Interviewer: The target is the bacterial large ribosomal subunit protein uL22: MLSVARARFLRITPRKLRVVADLVRGRTVAQAIVILDHTPKHGSAVLKKILKSAQTSAQIKDPAAKPEELRIATLTVDGGPVLKRWMPRAHGRATPIIKRTAHAVVELEKESAPEPKARIAK

The starting design is a 74-residue minibinder: SPEELREAEAKLNKSLNIMGNHLREIMPELDDPEERRELLEMHLNAFKEKAGGYEPKLARRMIKKAERIVKRFQ

Predicted starting complex, target first:
């Protein structure tokens, strides 16, 4: 594991974030960014920022690391705290609105060239 | 040796520049104070981890530089 990025209190539901996370789990950062660039969802922008931050943390540790060499080893999405908001209504009333948040953890590892023989022979 | 210290400092400066350039790029796009704080902490910790493998006096000096950079964005 080369780097870890944690993002908490994301203003997106966990379900919506998981939809885009499932598209990129296990891919390289370079592949993931391409996928997200072509996925017109709010979660894509959120996840792209998280991935770019994780890439930067990896490059701080190893400046030679390239996004095509960084694999998304772990990508987890959990529920965060609920935020309350108020929608104004007629007659001086207000309706509470419940906004869910999400937490995400991204772990990157430098993709050792997955030599076809990595599991067979060296 | 003095050459090894100069080389080590150059490597740490490269990592510092990577951190600083990224922070200048991304921080204007972050408006949530919690998200900003977590990003700053994450990158500072990544630098501290790298610096911890270097000579202690050099590491302390370079970590102080990283902390000053992070402070600009708080």
């Amino acid at each position: 594991m080369l780097s870890v990025a944690r993002a908490r209190f994301l203003r997106i539901t966990p379900r919506k974030l998981r939809v885009v996370a499932d598209l990129v789990r296990g891919r390289t950062v370079a592949q993931a960014i391409v996928i997200l660039d072509h996925t017109p969802k709010h979660g894509s922008a959120v996840l792209k920022k998280i991935l770019k931050s994780a890439q930067t943390s990896a490059q701080i540790k190893d400046p030679a690391a390239k996004p095509e060499e960084l694999r998304i080893a772990t990508l987890t999405v959990d529920g965060g705290p609920v935020l309350k908001r108020w929608m104004p209504r007629a007659h001086g009333r207000a309706t509470p609105i419940i906004k869910r948040t999400a937490h995400a953890v991204v772990e990157l590892e430098k993709e050792s060239a997955p030599e076809p023989k990595a599991r067979i022979a060296k | 040796s003095p050459e090894e210290l100069r080389e080590a400092e150059a490597k740490l400066n490269k990592s510092l520049n990577i951190m600083g350039n990224h922070l200048r790029e991304i921080m204007p796009e972050l408006d949530d104070p919690e998200e900003r704080r977590e990003l700053l902490e994450m990158h500072l910790n990544a630098f501290k981890e790298k610096a911890g493998g270097y000579e202690p006096k050099l590491a302390r000096r370079m970590i102080k530089k990283a902390e000053r950079i992070v402070k600009r964005f708080q």

Where do they meet?

Designer: Two binder helices lie against a target helix bearing Ser53, Thr56, Ser57, Ile60 and Lys61, with the binder's Ser15, Met19, His43, Ala46 and Phe47 gathered around Ile60. The second binder helix also reaches target Ala5, on a strand, and Arg8, in the following loop. Every structure and binding effect described here is predicted by computation, not measured.

Interviewer: Each design starts from the best binder so far, the parent sequence. What happens with Glu38 to Val and Leu39 to Met?

Designer: Predicted binding is reduced. In the second helix, Glu38 makes a salt bridge with target Arg8 and hydrogen-bonds to its backbone, while Leu39 only grazes target Ser53. Valine can make neither bond, a plausible cost, but this design has no reliable placement to inspect.

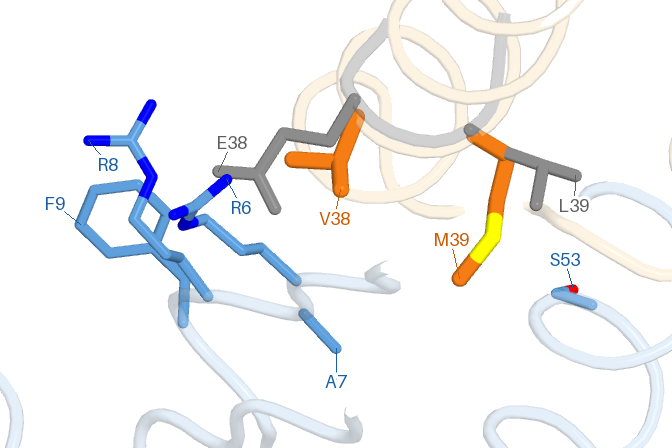
Glu38 to Val and Leu39 to Met on the parent's pose near target Arg8 and Ser53, with old side chains gray, new ones orange and target residues blue. Here and below, any dashes link polar atoms that lie close in one sampled model; a bond that most other predictions lack is treated as absent in the text.

Interviewer: What about Glu34 to Arg?

Designer: The modelled interface deteriorates, and the binder's position becomes uncertain. Glu34 only brushes target Phe9, but that loop also carries Arg8 and Arg11, so it may repel another positive charge.

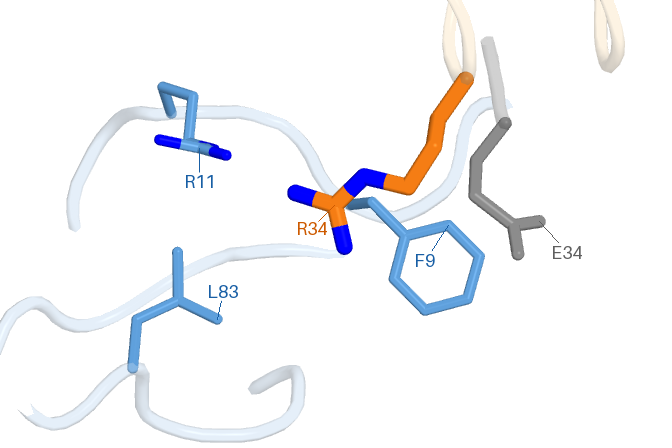
Glu34 to Arg near target Phe9 and Arg11.

Interviewer: And Met19 to Arg together with Glu34 to Arg?

Designer: Predicted binding is sharply reduced, with no dependable pose. Met19, in the first helix, rests against target Ile60. The drop exceeds that for Glu34 to Arg alone, suggesting that arginine suits this hydrophobic contact poorly.

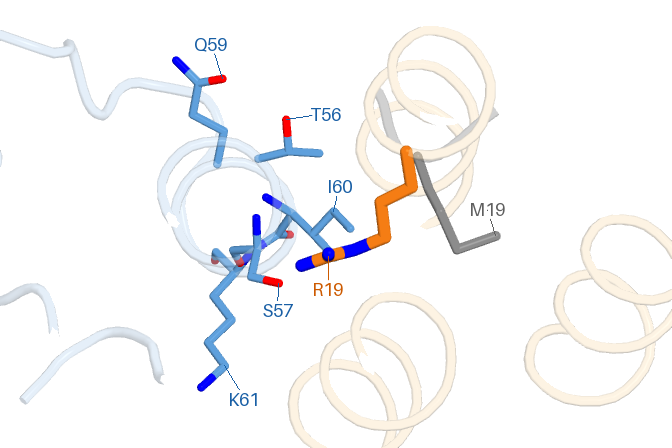
Met19 to Arg on the parent's pose, near target Ile60.

Interviewer: How about Ser15 to Val, Met42 to Val and Ala46 to Asn?

Designer: They are predicted to diminish binding greatly. Ser15 hydrogen-bonds to the backbone of target Ile60, Met42 spans target Ala5 and Ser53, and Ala46 sits against the target helix. Losing a hydroxyl, shortening a side chain or adding polar bulk could each hurt, and no trustworthy pose separates them.

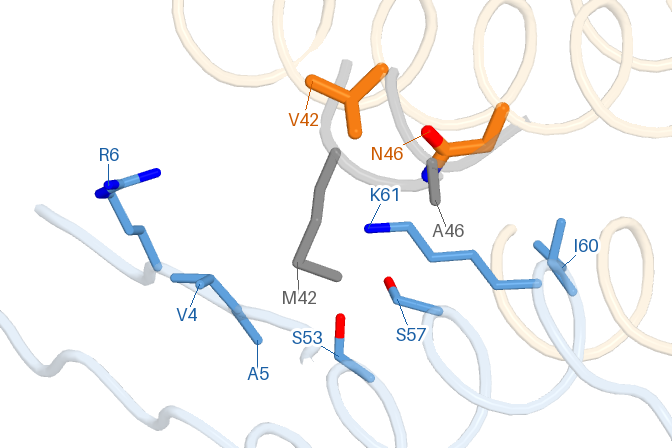
Met42 to Val and Ala46 to Asn near target Ala5, Ser57 and Ile60.

Interviewer: What does Asp32 to Ala do?

Designer: Predicted binding is greatly improved, and this becomes the parent sequence. Asp32, in the loop between the two helices, skims target Phe9 and Arg11, whereas alanine makes no consistent contact. Elsewhere, binder His22 gains contact with target Ser53. The local contacts don't explain so large a gain; perhaps the altered loop lets the helices settle differently.

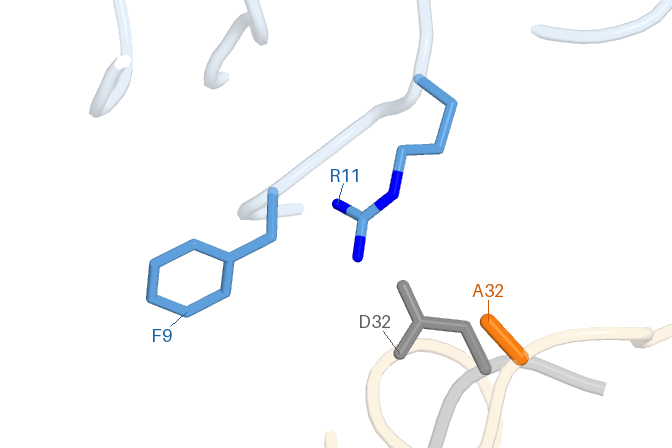
Asp32 to Ala near target Phe9 and Arg11.

Interviewer: What about Lys11 to Thr with His43 to Leu?

Designer: The modelled interface improves, and both swaps are kept. Neither residue at position 11 steadily touches the target. Leu43 gives up histidine's hydrogen bond to target Ser57 and contact with Ser53, but still lies against Thr56, Ser57 and Ile60. Binder His22 gains a hydrogen bond to target Ser53. Leucine may suit the nonpolar parts of this patch, though its effect isn't isolated.

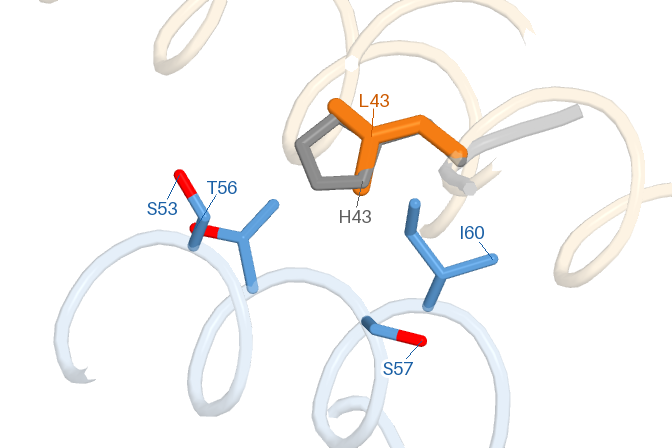
His43 to Leu near target Ser53, Thr56, Ser57 and Ile60.

Interviewer: And Leu39 to Val, Leu43 to Phe and Ala46 to Arg?

Designer: Predicted binding is much reduced, and the binder cannot be placed with confidence. Leu43 and Ala46 both face target Ser57 and Ile60, so enlarging them together may crowd the helices apart.

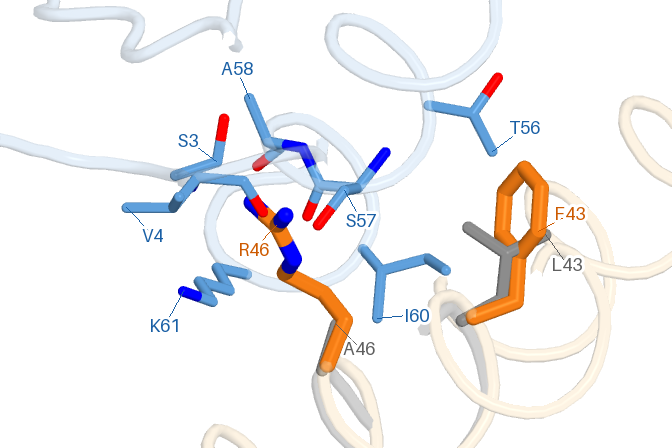
Ala46 to Arg and Leu43 to Phe on the parent's pose, near target Ser57 and Ile60.

Interviewer: How do Thr11 to Ile, Glu29 to Gln and Phe47 to Met fare?

Designer: Predicted binding is essentially unchanged, so the parent sequence stays. Ile11 just reaches target Pro63. Gln29 keeps a backbone hydrogen bond to target Lys49, which needs no particular side chain, and also leans against that lysine. Met47 preserves the hydrophobic contact with target Ile60.

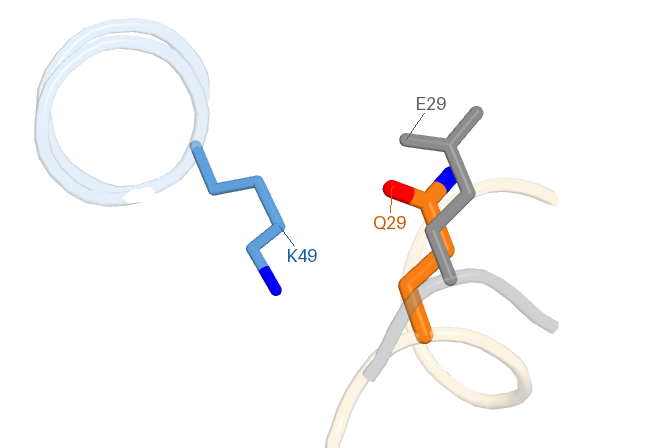
Glu29 to Gln beside target Lys49.

Interviewer: What about Lys50 to Ala?

Designer: It leaves predicted binding about the same and isn't kept. Lys50 lies against target Lys61 and hydrogen-bonds to its backbone, whereas alanine only grazes Ile60 and Lys61. New contacts from binder Thr11 to target Pro63 and binder Glu49 to target Lys61 may compensate.

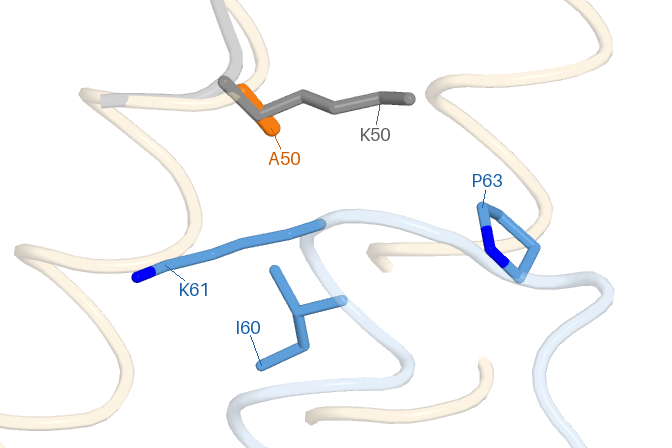
Lys50 to Ala near target Ile60, Lys61 and Pro63.

Interviewer: And Ile18 to Asn, Ala46 to Met and Phe47 to Tyr?

Designer: The modelled interface deteriorates severely, leaving no credible pose. Ile18 covers target Gln59 and Pro63, while Ala46 and Phe47 meet target Ile60. Added polarity at 18 and 47, or bulk at 46, could spoil this largely nonpolar fit.

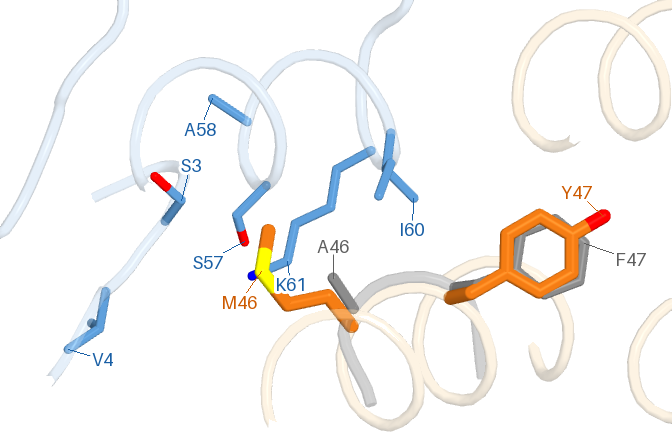
Ala46 to Met and Phe47 to Tyr on the parent's pose, near target Ser57 and Ile60.

Interviewer: What comes of Glu38 to Asp with Leu43 to Ile?

Designer: The pair is predicted to diminish binding. The shorter Asp38 keeps the salt bridge with target Arg8 but loses the packing and the hydrogen bond to its backbone. Ile43 retains target Thr56 and Ile60 but loses Ser57. Charge and hydrophobicity are preserved, so reach or shape seems to matter.

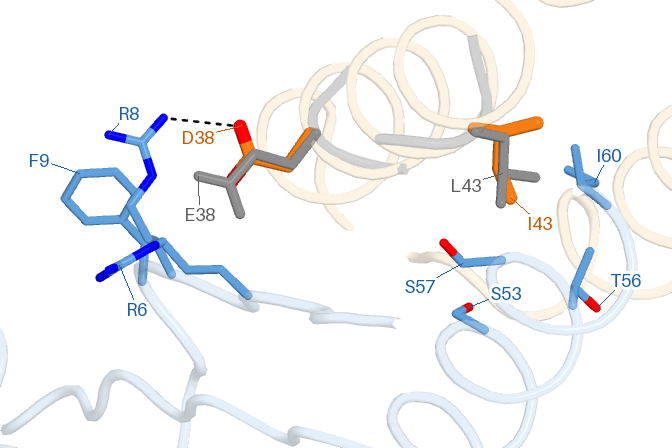
Leu43 to Ile and Glu38 to Asp near target Arg8, Thr56, Ser57 and Ile60.

Interviewer: How about Met19 to Val?

Designer: Predicted binding is greatly reduced. Valine still touches target Ile60, but binder Leu43 loses target Ser57, while binder Glu35 gains a salt bridge with target Lys49. This hints at a shifted binder. Given the arginine result too, position 19 appears to need both length and nonpolar character.

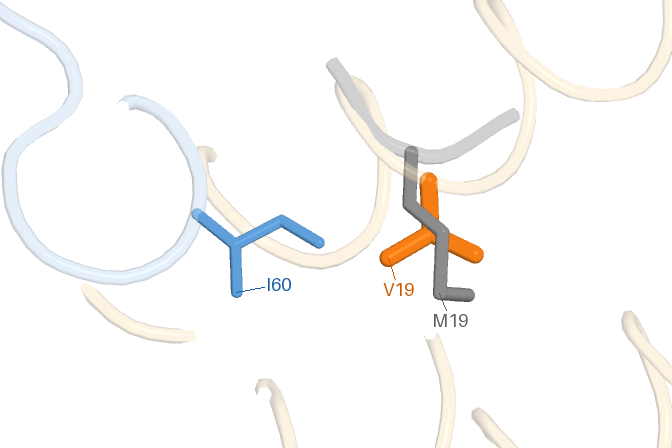
Met19 to Val beside target Ile60.

Interviewer: And Ile26 to Val, Glu38 to Lys and Met42 to Ile?

Designer: Together they are predicted to diminish binding sharply, and no clear pose emerges. Ile26 normally rests against target Lys49, and Met42 against target Ala5 and Ser53; both replacements have less reach. Lys38 also puts a positive charge where glutamate pairs with target Arg8. Any of these could contribute.

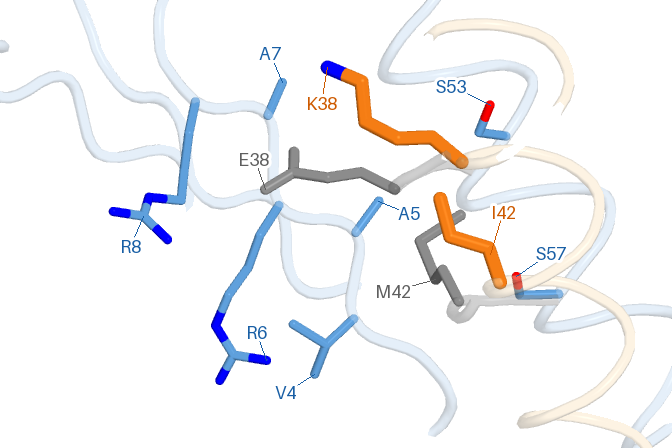
Met42 to Ile and Glu38 to Lys near target Ala5, Arg8 and Ser53.

Interviewer: What about His22 to Leu with Met42 to Leu?

Designer: The modelled interface deteriorates greatly. His22 touches target Lys52 and hydrogen-bonds to Ser53 and Thr56, but Leu22 merely contacts Thr56. Leu42 keeps methionine's partners and adds target Ser57, and binder Glu25 gains a salt bridge with target Lys52. The lost histidine bonds are therefore the likelier cause, though that is an inference.

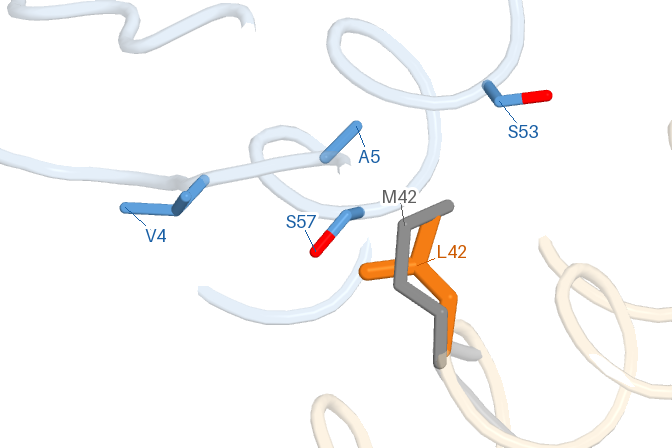
Met42 to Leu near target Ala5, Ser53 and Ser57, with the parent laid onto the new pose.

Interviewer: How do Ile18 to Thr, Glu29 to Asp and Leu43 to Ile fare?

Designer: Predicted binding is much reduced, and the new contacts are uncertain. Threonine offers target Gln59 and Pro63 less nonpolar surface, aspartate shortens the residue beside target Lys49, and isoleucine changes the branching against the target helix. Their shares cannot be separated.

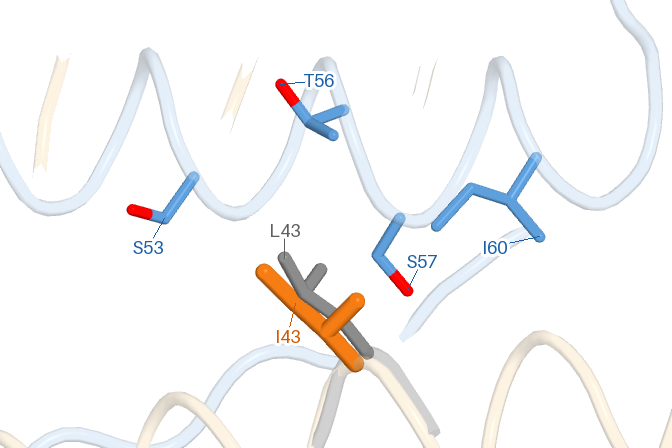
Leu43 to Ile on the parent's pose, near target Thr56, Ser57 and Ile60.

Interviewer: And His22 to Asp with Glu29 to Asp?

Designer: The modelled interface deteriorates severely, with no settled placement. Acids might seem suited to target Lys52 and Lys49, which these positions meet in the parent sequence. However, aspartate may be unable to reproduce histidine's ring packing and hydrogen bonds to target Ser53 and Thr56.

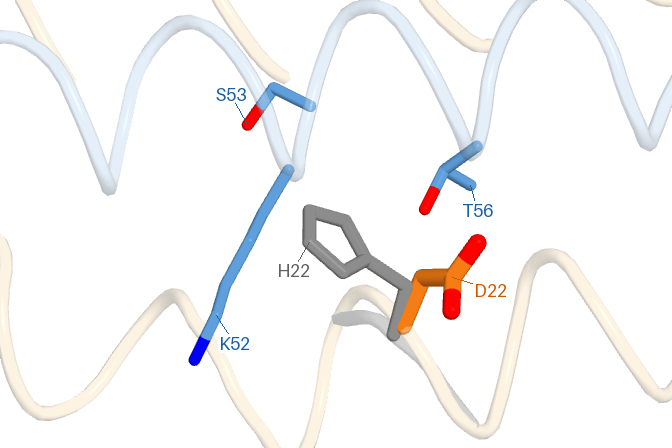
His22 to Asp on the parent's pose, near target Lys52, Ser53 and Thr56.

Interviewer: What does Ala46 to Phe do?

Designer: It is predicted to diminish binding greatly. Alanine nestles against target Ser57 and Ile60. The ring keeps Ser57 and reaches target Ser3, Val4 and Lys61, but loses Ile60, while binder Met42 loses target Ser53. It probably wedges the surfaces apart, consistent with the losses in the designs carrying asparagine, arginine or methionine here.

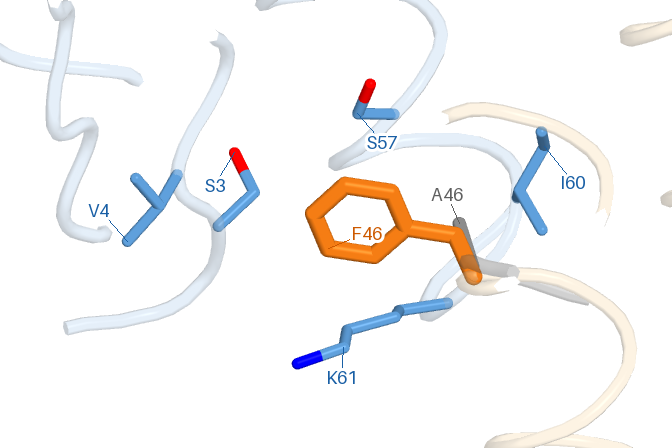
Ala46 to Phe among target Ser3, Val4, Ser57, Ile60 and Lys61.

Interviewer: What about Lys14 to Met, Glu34 to Gln and Leu43 to Phe?

Designer: Predicted binding is sharply reduced, without a reliable pose. In the parent sequence, Lys14 lies against target Pro63 and Glu34 against target Phe9, and both swaps remove a charge. Phenylalanine may be too bulky for leucine's place beside target Thr56, Ser57 and Ile60, but again it comes with other swaps.

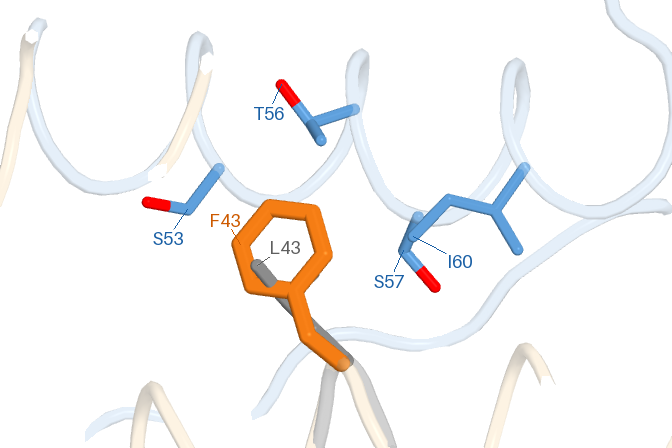
Leu43 to Phe on the parent's pose, near target Thr56, Ser57 and Ile60.

Interviewer: And Ser15 to Ala, Leu39 to Arg and Glu49 to Lys?

Designer: These are predicted to boost binding, and all are kept. Arg39 hydrogen-bonds to target Ser53, which leucine hardly reaches. Ala15 stays against target Ile60 without serine's hydrogen bond, and Lys49 on the binder gives up glutamate's salt bridge with target Lys61.

Elsewhere, binder Glu25 gains a salt bridge with target Lys52, and binder Glu38 gains target Ala7 but loses its salt bridge with Arg8. The binder's Met42 and Leu43 lose target Ser53 and Ile60, respectively. The new polar bonds may outweigh these losses, but no single swap can take the credit.

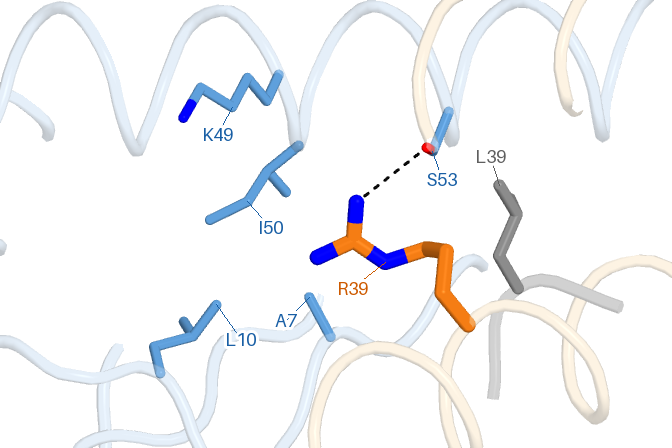
Leu39 to Arg near target Ala7, Leu10 and Ser53.

Interviewer: Which design is best overall?

Designer: That one, with predicted binding greatly improved over the start and a confidently modelled interface. It carries Lys11 to Thr, Ser15 to Ala, Asp32 to Ala, Leu39 to Arg, His43 to Leu and Glu49 to Lys.

Its sequence is: SPEELREAEATLNKALNIMGNHLREIMPELDAPEERRERLEMLLNAFKKKAGGYEPKLARRMIKKAERIVKRFQ

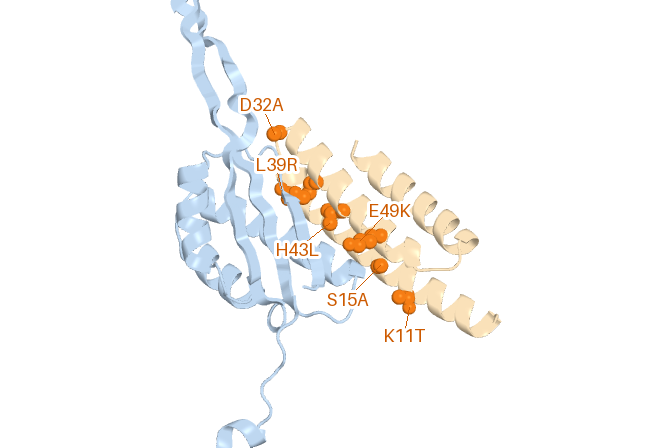
The final complex, with the target pale blue, the binder pale orange and side chains that differ from the start as orange spheres.

Interviewer: What does this target want from a binder?

Designer: The predictions favor a closely fitted nonpolar cluster around target Ile60: long Met19, small residues at 15 and 46, and phenylalanine or perhaps methionine at 47. Beside it, binder Ile18 covers target Gln59 and Pro63, and binder Leu43 meets target Thr56.

Further along, they favor hydrogen-bonding partners, with His22 serving target Ser53 and Thr56, probably helped by Arg39 at Ser53. Facing the target's loop from Arg8 to Arg11, they favor glutamates at binder positions 34 and 38, but alanine over aspartate at 32, the clearest gain from a single swap.

They argue against bulk at 46, a short or charged residue at 19, and arginine at 34. Less directly, since those swaps come in groups, they disfavor replacing His22 or Glu38, making 18 polar, or putting isoleucine or phenylalanine at 43.